Mutating a nanobody against THEM4

Our target is the acyl-coenzyme A thioesterase THEM4 from Bacillales: MDKLRKMLEGEENTFWEYLGCELITADANEAHIALEAKQHHTNVMGIVHGGVLTTLMDQAMGMVSMASRNMDSCVTTNLNVHFLSAMRQGRLEVKARIVHQAGRTITTQAEVRDSEGTLGCTATATFRVLRQQASDSGKA

Here is the starting nanobody, numbered sequentially rather than by an antibody scheme: QVQLQESGGGLVQAGGSLRLSCAASGNTRSIFLIGWYRQAPGKEREFVAGILGGLPVYADSVKGRFTISRDNAKNTVYLQMNSLKPEDTAVYYCAAKLDYGAPPYWGQGTQVTVSS

The two are predicted to dock like this:
Amino acid sequence: MDKLRKMLEGEENTFWEYLGCELITADANEAHIALEAKQHHTNVMGIVHGGVLTTLMDQAMGMVSMASRNMDSCVTTNLNVHFLSAMRQGRLEVKARIVHQAGRTITTQAEVRDSEGTLGCTATATFRVLRQQASDSGKA
Amino acid sequence: QVQLQESGGGLVQAGGSLRLSCAASGNTRSIFLIGWYRQAPGKEREFVAGILGGLPVYADSVKGRFTISRDNAKNTVYLQMNSLKPEDTAVYYCAAKLDYGAPPYWGQGTQVTVSS
Repeated sequence: MDKLRKMLEGEENTFWEYLGCELITADANEAHIALEAKQHHTNVMGIVHGGVLTTLMDQAMGMVSMASRNMDSCVTTNLNVHFLSAMRQGRLEVKARIVHQAGRTITTQAEVRDSEGTLGCTATATFRVLRQQASDSGKA
Repeated sequence: QVQLQESGGGLVQAGGSLRLSCAASGNTRSIFLIGWYRQAPGKEREFVAGILGGLPVYADSVKGRFTISRDNAKNTVYLQMNSLKPEDTAVYYCAAKLDYGAPPYWGQGTQVTVSS
């Protein structure tokens, strides 16, 4: 299992680390992450793949959701993305913020811009906060 | 799997300092968040400080007094707690998450008691 997993996934990296993401800031209101987009993030046309942009926004919105809720775990329950401009290799910056929250539901918004400030895509998402349990020593 | 071992708790007078350690073992390259929560008697567990994606983050109640750091060679996270107050009294738990949606791995906890 470990050998096959490493071969298929290219080491024991998280998806965050595999993509090459950098966390700039995160607090209870806003999260800001960056990616230096390289050739392997692009499609055959040299344009950053929509899946990469979607993942960046989901990550940023997930981080701000977690930070707004005592660093409790959150899961994405809905994600809508609008791709507005083609984005190419280079620095991409993602900003996410809390739009609304009530109970265990958090609504967020995010944008991706390039180094020149061009808006490449936007998203909204909802997250559900997961309750955490006190440890029973070593239980996962 | 990730295993966490805390140490460094104890009894200290108000205004004093303590340093907590959390040694992580197992599949530690995948840790997205590692840090500390605390739970005082009759209270809910609350986040204290952590390293999120490589960035130190702090709860407002401890900013300027607590400092988190990581020794990657030892896979150990430290919480330096200065200017301790009686309201800092709690069981402090080390926790690690592999992703923002993943359930945490928890340590056993270590008691910190700050007397006035």

All structures and outcomes are computed rather than measured, so every statement about binding is a prediction.

We begin with G53V in CDR2, where the glycine only grazes the target's Trp16 and Leu23. This variant scores above the start and becomes the current lead. Valine packs against both residues, probably filling hydrophobic space that glycine leaves empty.

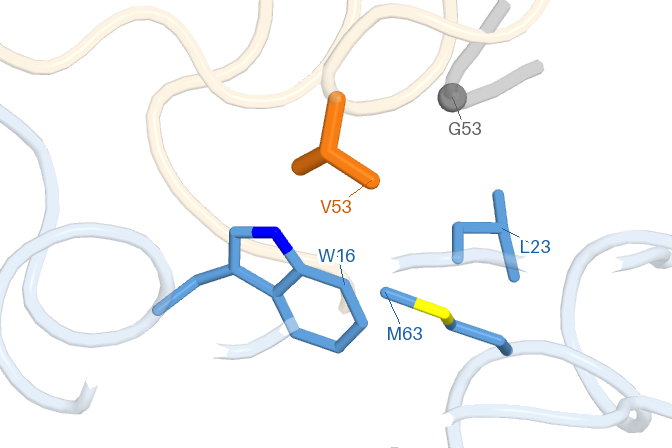
G53V beside target Trp16, Leu23 and Met63, with the old side chain gray, the new one orange and the target blue. Here and below, any dashes link polar atoms that lie close in one sampled model; the text counts only contacts that most of the models share.

Next comes F32Y/L52Q. Phe32 in CDR1 rests on the target's Met63, and Leu52 in CDR2 on its Leu23 and Met66. The variant is expected to be a far weaker binder, and no reliable pose emerges. Both mutations bring polar groups to a greasy patch, which may be the trouble.

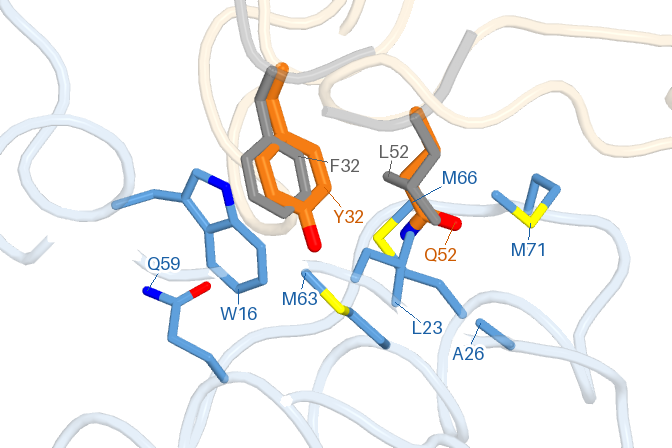
F32Y/L52Q with target Leu23, Met63 and Met66.

In R29K/K97Y, CDR1's Arg29 lies against target Glu12, while CDR3's Lys97 hydrogen-bonds to the backbone of target Met71. The pair scores below the current lead. Lys29 makes only glancing contacts. Tyr97 keeps the bond and packs on target Met66 and Ser73, but the binder's Leu52 loses Met66, perhaps crowded out.

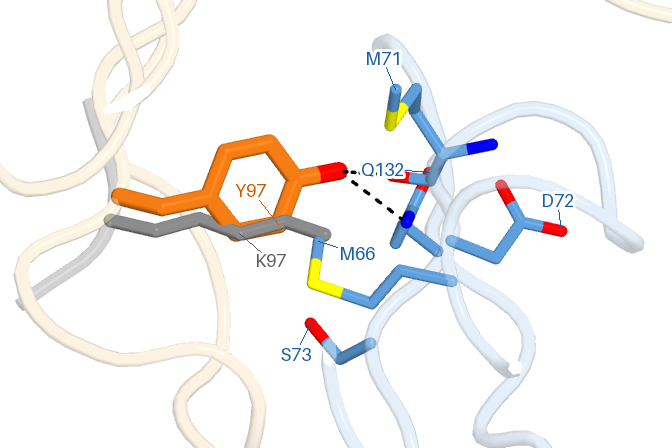
K97Y among target Met66, Met71 and Ser73.

S30F/I31L changes two CDR1 residues that just brush target Thr14. It scores about level with the current lead, which stays. Phe30 settles on the target's Asn13 and Thr14, while Leu31 finds no steady partner, so the added contact brings no evident net gain.

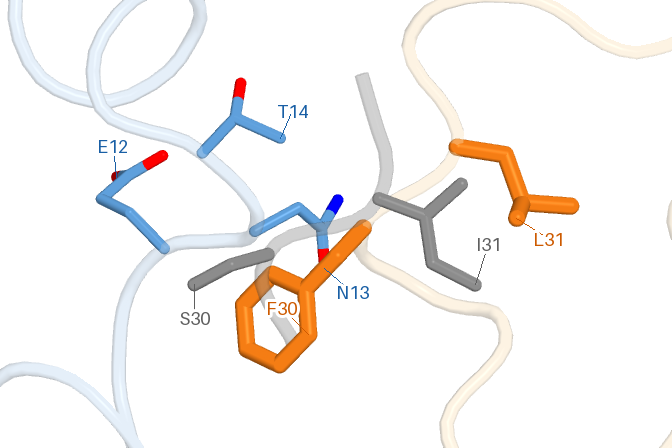
S30F/I31L near target Asn13 and Thr14.

Now consider F32Q/G101A. Phe32 packs on target Met63, and Gly101 in CDR3 hydrogen-bonds backbone to backbone with target Cys74. We expect a weaker binder from this one. Gln32 barely reaches Met63, and Ala101 trades the backbone bond for contact with target Val75. Either loss could account for the drop.

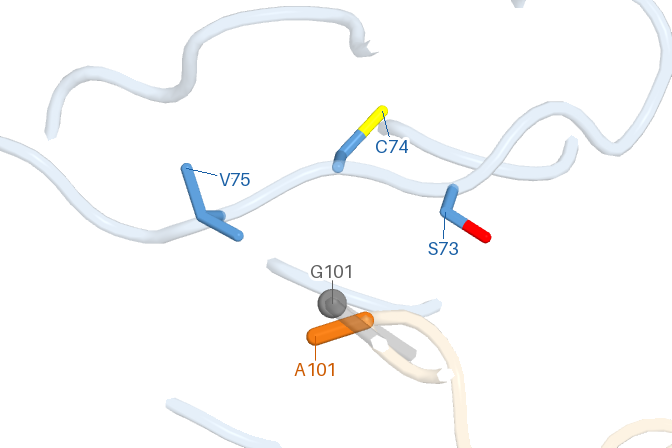
G101A beside target Ser73, Cys74 and Val75.

V53F/Y100P alters Val53, on the target's Trp16 and Leu23, and CDR3's Tyr100, which hydrogen-bonds to target Asp58, packs on Asp58, Gln59 and Gly62, and pairs with the Cys74 backbone. It scores far below the current lead, without a trustworthy pose. Proline lacks both the aromatic ring and a backbone NH, and Phe53 may also be too bulky.

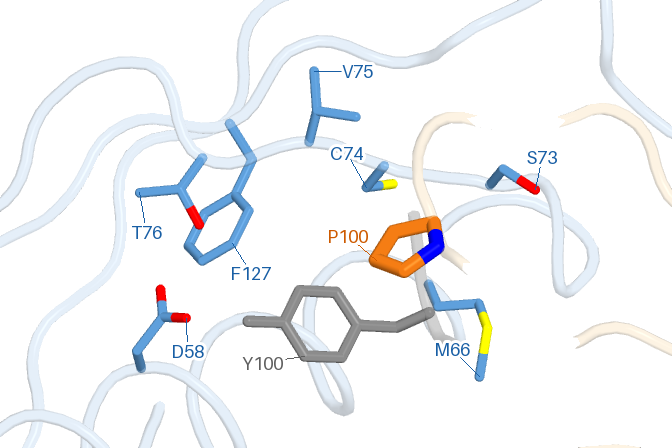
Y100P laid onto the earlier design's pose, near target Asp58, Cys74 and Phe127.

With S30N/K97A, we replace the serine skimming target Thr14 and the lysine bonded to target Met71's backbone. The result is expected to be a weaker binder. Asn30 packs on Thr14, but Ala97 holds no steady contact and the binder's Leu52 loses target Met66. Alanine may simply be too short to reach.

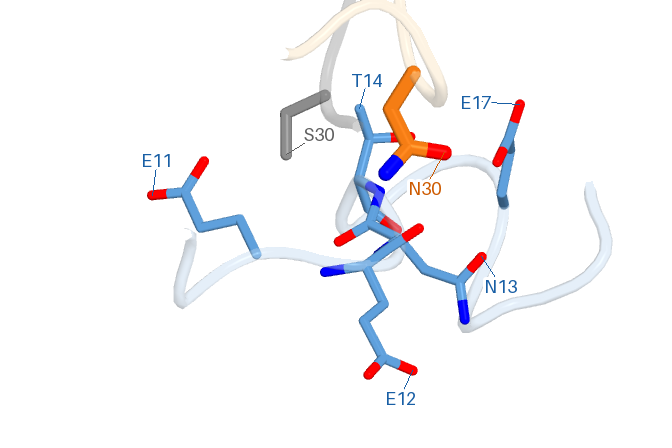
S30N near target Asn13, Thr14 and Glu17.

S30G/F32L takes that same serine together with the phenylalanine on target Met63. This variant scores below the current lead. Gly30 stays peripheral, Leu32 only grazes the target's Met63 and Met66, and the binder's Leu52 slips off Met66. Hydrophobic character alone may not replace the ring's breadth.

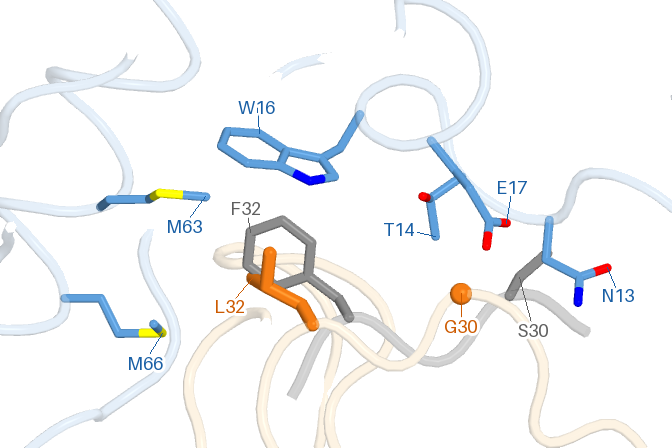
S30G/F32L with target Thr14, Met63 and Met66.

In CDR3, G101M/P103G changes the glycine paired with target Cys74 and a proline lightly touching target Ser73. A far weaker binder is expected. Met101 contacts target Val75 but gives up the backbone bond, while Gly103 still just brushes Ser73. Added bulk and a floppier loop could both contribute.

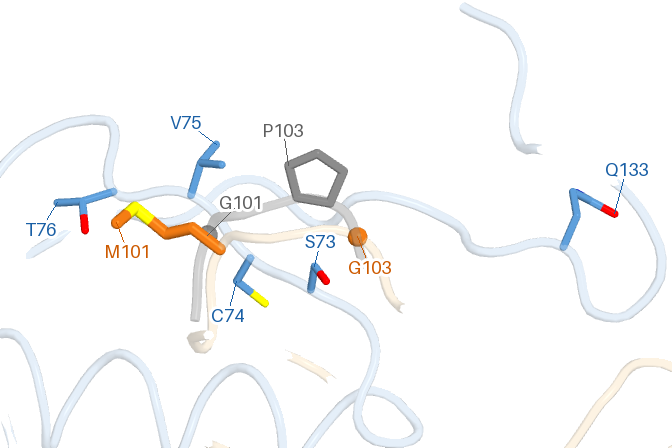
G101M/P103G beside target Ser73, Cys74 and Val75.

Then we have T28I/Y100F. Thr28 in CDR1 has no steady target contact, whereas Tyr100 hydrogen-bonds to the target's Asp58 and Cys74. The variant scores above the current lead and replaces it. Phe100 loses the Asp58 bond but keeps the rest, adding target Met66 and Phe127, while Ile28 grazes target Leu8. Binder Glu44 also gains a salt bridge to target Arg131. The pocket may prefer a purely hydrophobic ring, though the two mutations are not separated.

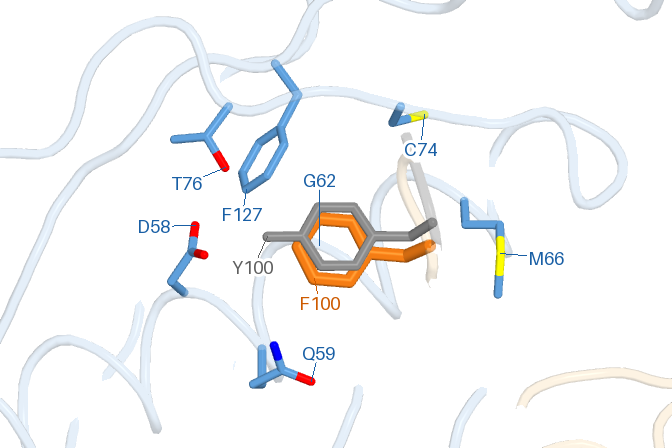
Y100F among target Asp58, Gly62, Met66 and Phe127.

A102G/P104A concerns Ala102, whose backbone bonds to target Ser73, and Pro104, which leans on target Gln132. It scores far below the current lead, and no dependable pose is found. Together these mutations may leave CDR3 too flexible.

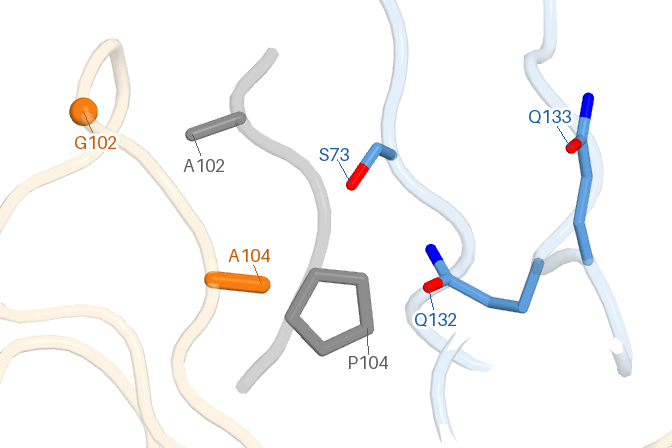
A102G/P104A near target Ser73 and Gln132.

V57Y/F100Q replaces a CDR2 valine on target Met71 and the ring lying between target Asp58, Met66 and Phe127. This is expected to be a far weaker binder. Tyr57 still meets Met71. Gln100 keeps the target's Gly62, Met66 and Cys74 but loses Asp58, Gln59 and Phe127, suggesting an underfilled pocket.

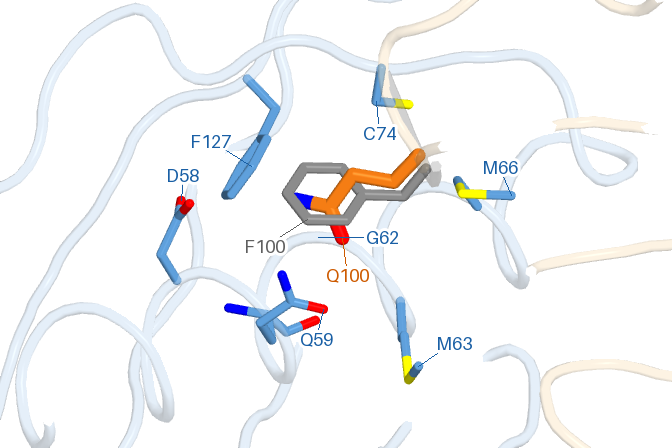
F100Q among target Asp58, Gly62, Met66 and Phe127.

F100N changes that same ring, with its broad packing and backbone bond to target Cys74, on its own. The variant scores far below the current lead and yields no convincing pose. Here we can assign the loss to one position, where a small polar side chain apparently cannot stand in for an aromatic one.

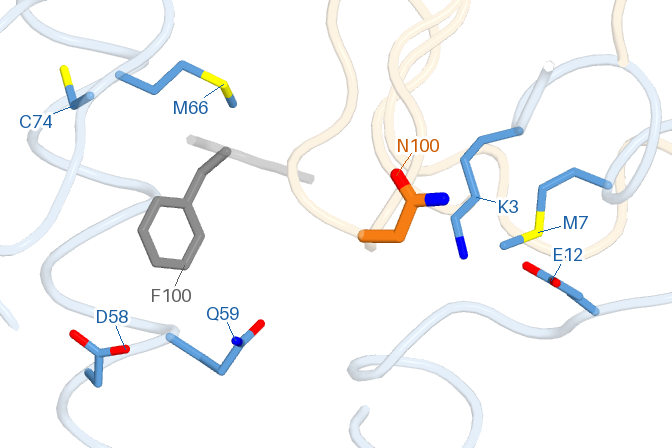
F100N laid onto the earlier design's pose, near target Asp58, Met66 and Cys74.

Now take G101V/A102S. In the current lead, Gly101 only skims the target's Ser73 to Val75 and Leu130, while Ala102's backbone bonds to Ser73. The pair is expected to be a weaker binder. Ser102 retains the bond and Val101 packs on Cys74 and Val75. The contacts don't explain the decline, though valine could strain the loop.

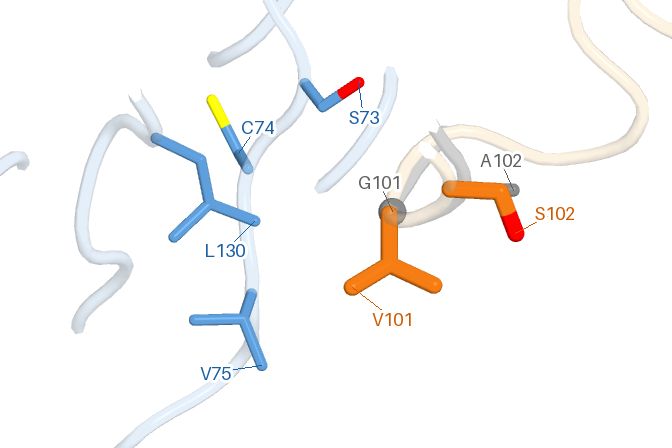
G101V/A102S beside target Ser73, Cys74 and Val75.

K97N replaces a lysine that now packs on target Met66 and hydrogen-bonds to Ser73. It scores about the same as the current lead, which we keep. Asn97 preserves the bond, although binder positions 32, 52 and 97 all lose Met66. The positive charge therefore seems dispensable.

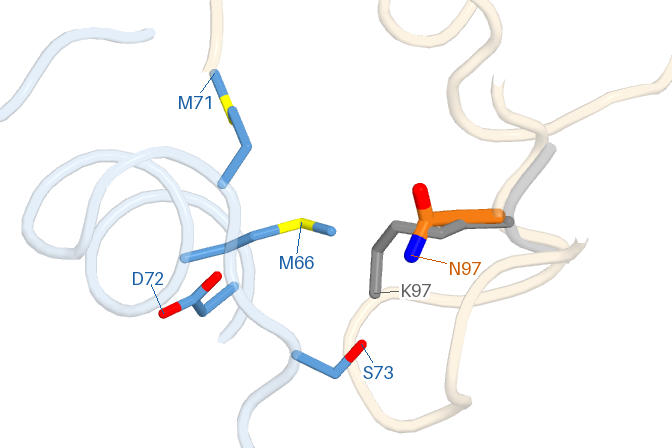
K97N near target Met66 and Ser73.

V53I/G101R enlarges the valine on target Trp16 and Leu23 and the glycine beside target Cys74. The variant scores below the current lead. Ile53 keeps both contacts, and Arg101 forms a salt bridge with target Asp58. However, the pose shifts and the binder's Phe100 loses Asp58, so accommodating arginine may cost more than it returns.

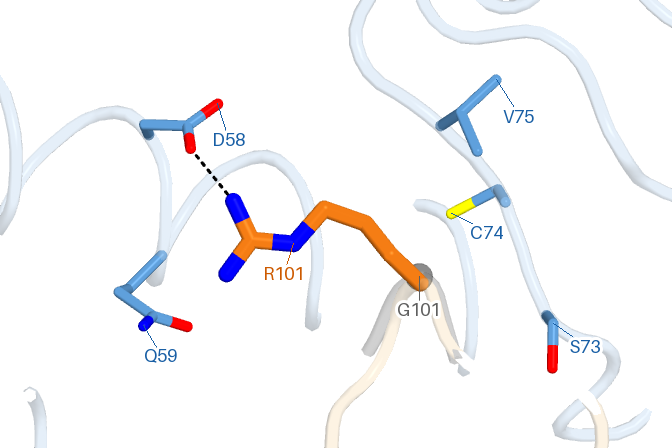
G101R with target Asp58, Cys74 and Val75.

I31L/P104A changes Ile31, now grazing the target's Leu4, Met7 and Leu8, and Pro104, resting on target Gln132. It is expected to be a stronger binder and becomes the current lead. Leu31 packs on Leu8, while Ala104 barely meets Gln132. Binder Gln3 gains target Arg5, and Val53 gains target Met63. Both mutations appeared earlier in pairs that brought no gain, so context seems to matter, and neither can take sole credit.

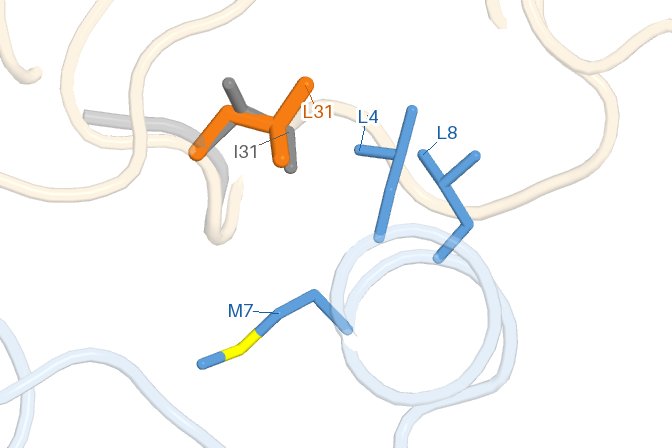
I31L beside target Leu4, Met7 and Leu8.

That lead, T28I/I31L/G53V/Y100F/P104A, is the best design overall, scoring far above the start with a confidently predicted interface: QVQLQESGGGLVQAGGSLRLSCAASGNIRSLFLIGWYRQAPGKEREFVAGILVGLPVYADSVKGRFTISRDNAKNTVYLQMNSLKPEDTAVYYCAAKLDFGAPAYWGQGTQVTVSS

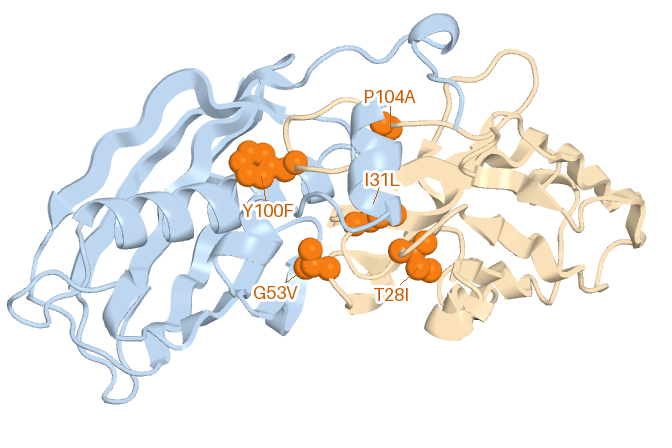
The final complex, target pale blue and nanobody pale orange, with side chains that differ from the start as orange spheres.

So what does this target want? The predictions favor an aromatic ring at binder position 100, with phenylalanine reaching from the target's Asp58 to Met66 and Phe127. They favor hydrophobic cover from the binder's Phe32, Leu52 and Val53 over the target's Trp16, Leu23, Met63 and Met66, with Leu31 on target Leu8 at the edge.

They also favor keeping the backbone bonds from binder positions 100 and 102 to target Cys74 and Ser73, with glycine between them at 101. Position 97 seems to suit a hydrogen-bonding side chain such as lysine or asparagine. Throughout the lineage, the framework's Tyr37, Arg45 and Phe47 are left unchanged, and they hold the target's Asn70 and Met71.

The predictions argue most directly against a small polar residue at binder position 100. Replacing Phe32, making position 52 polar and adding any side chain at 101 also look unfavorable, although that evidence comes entirely from paired mutations.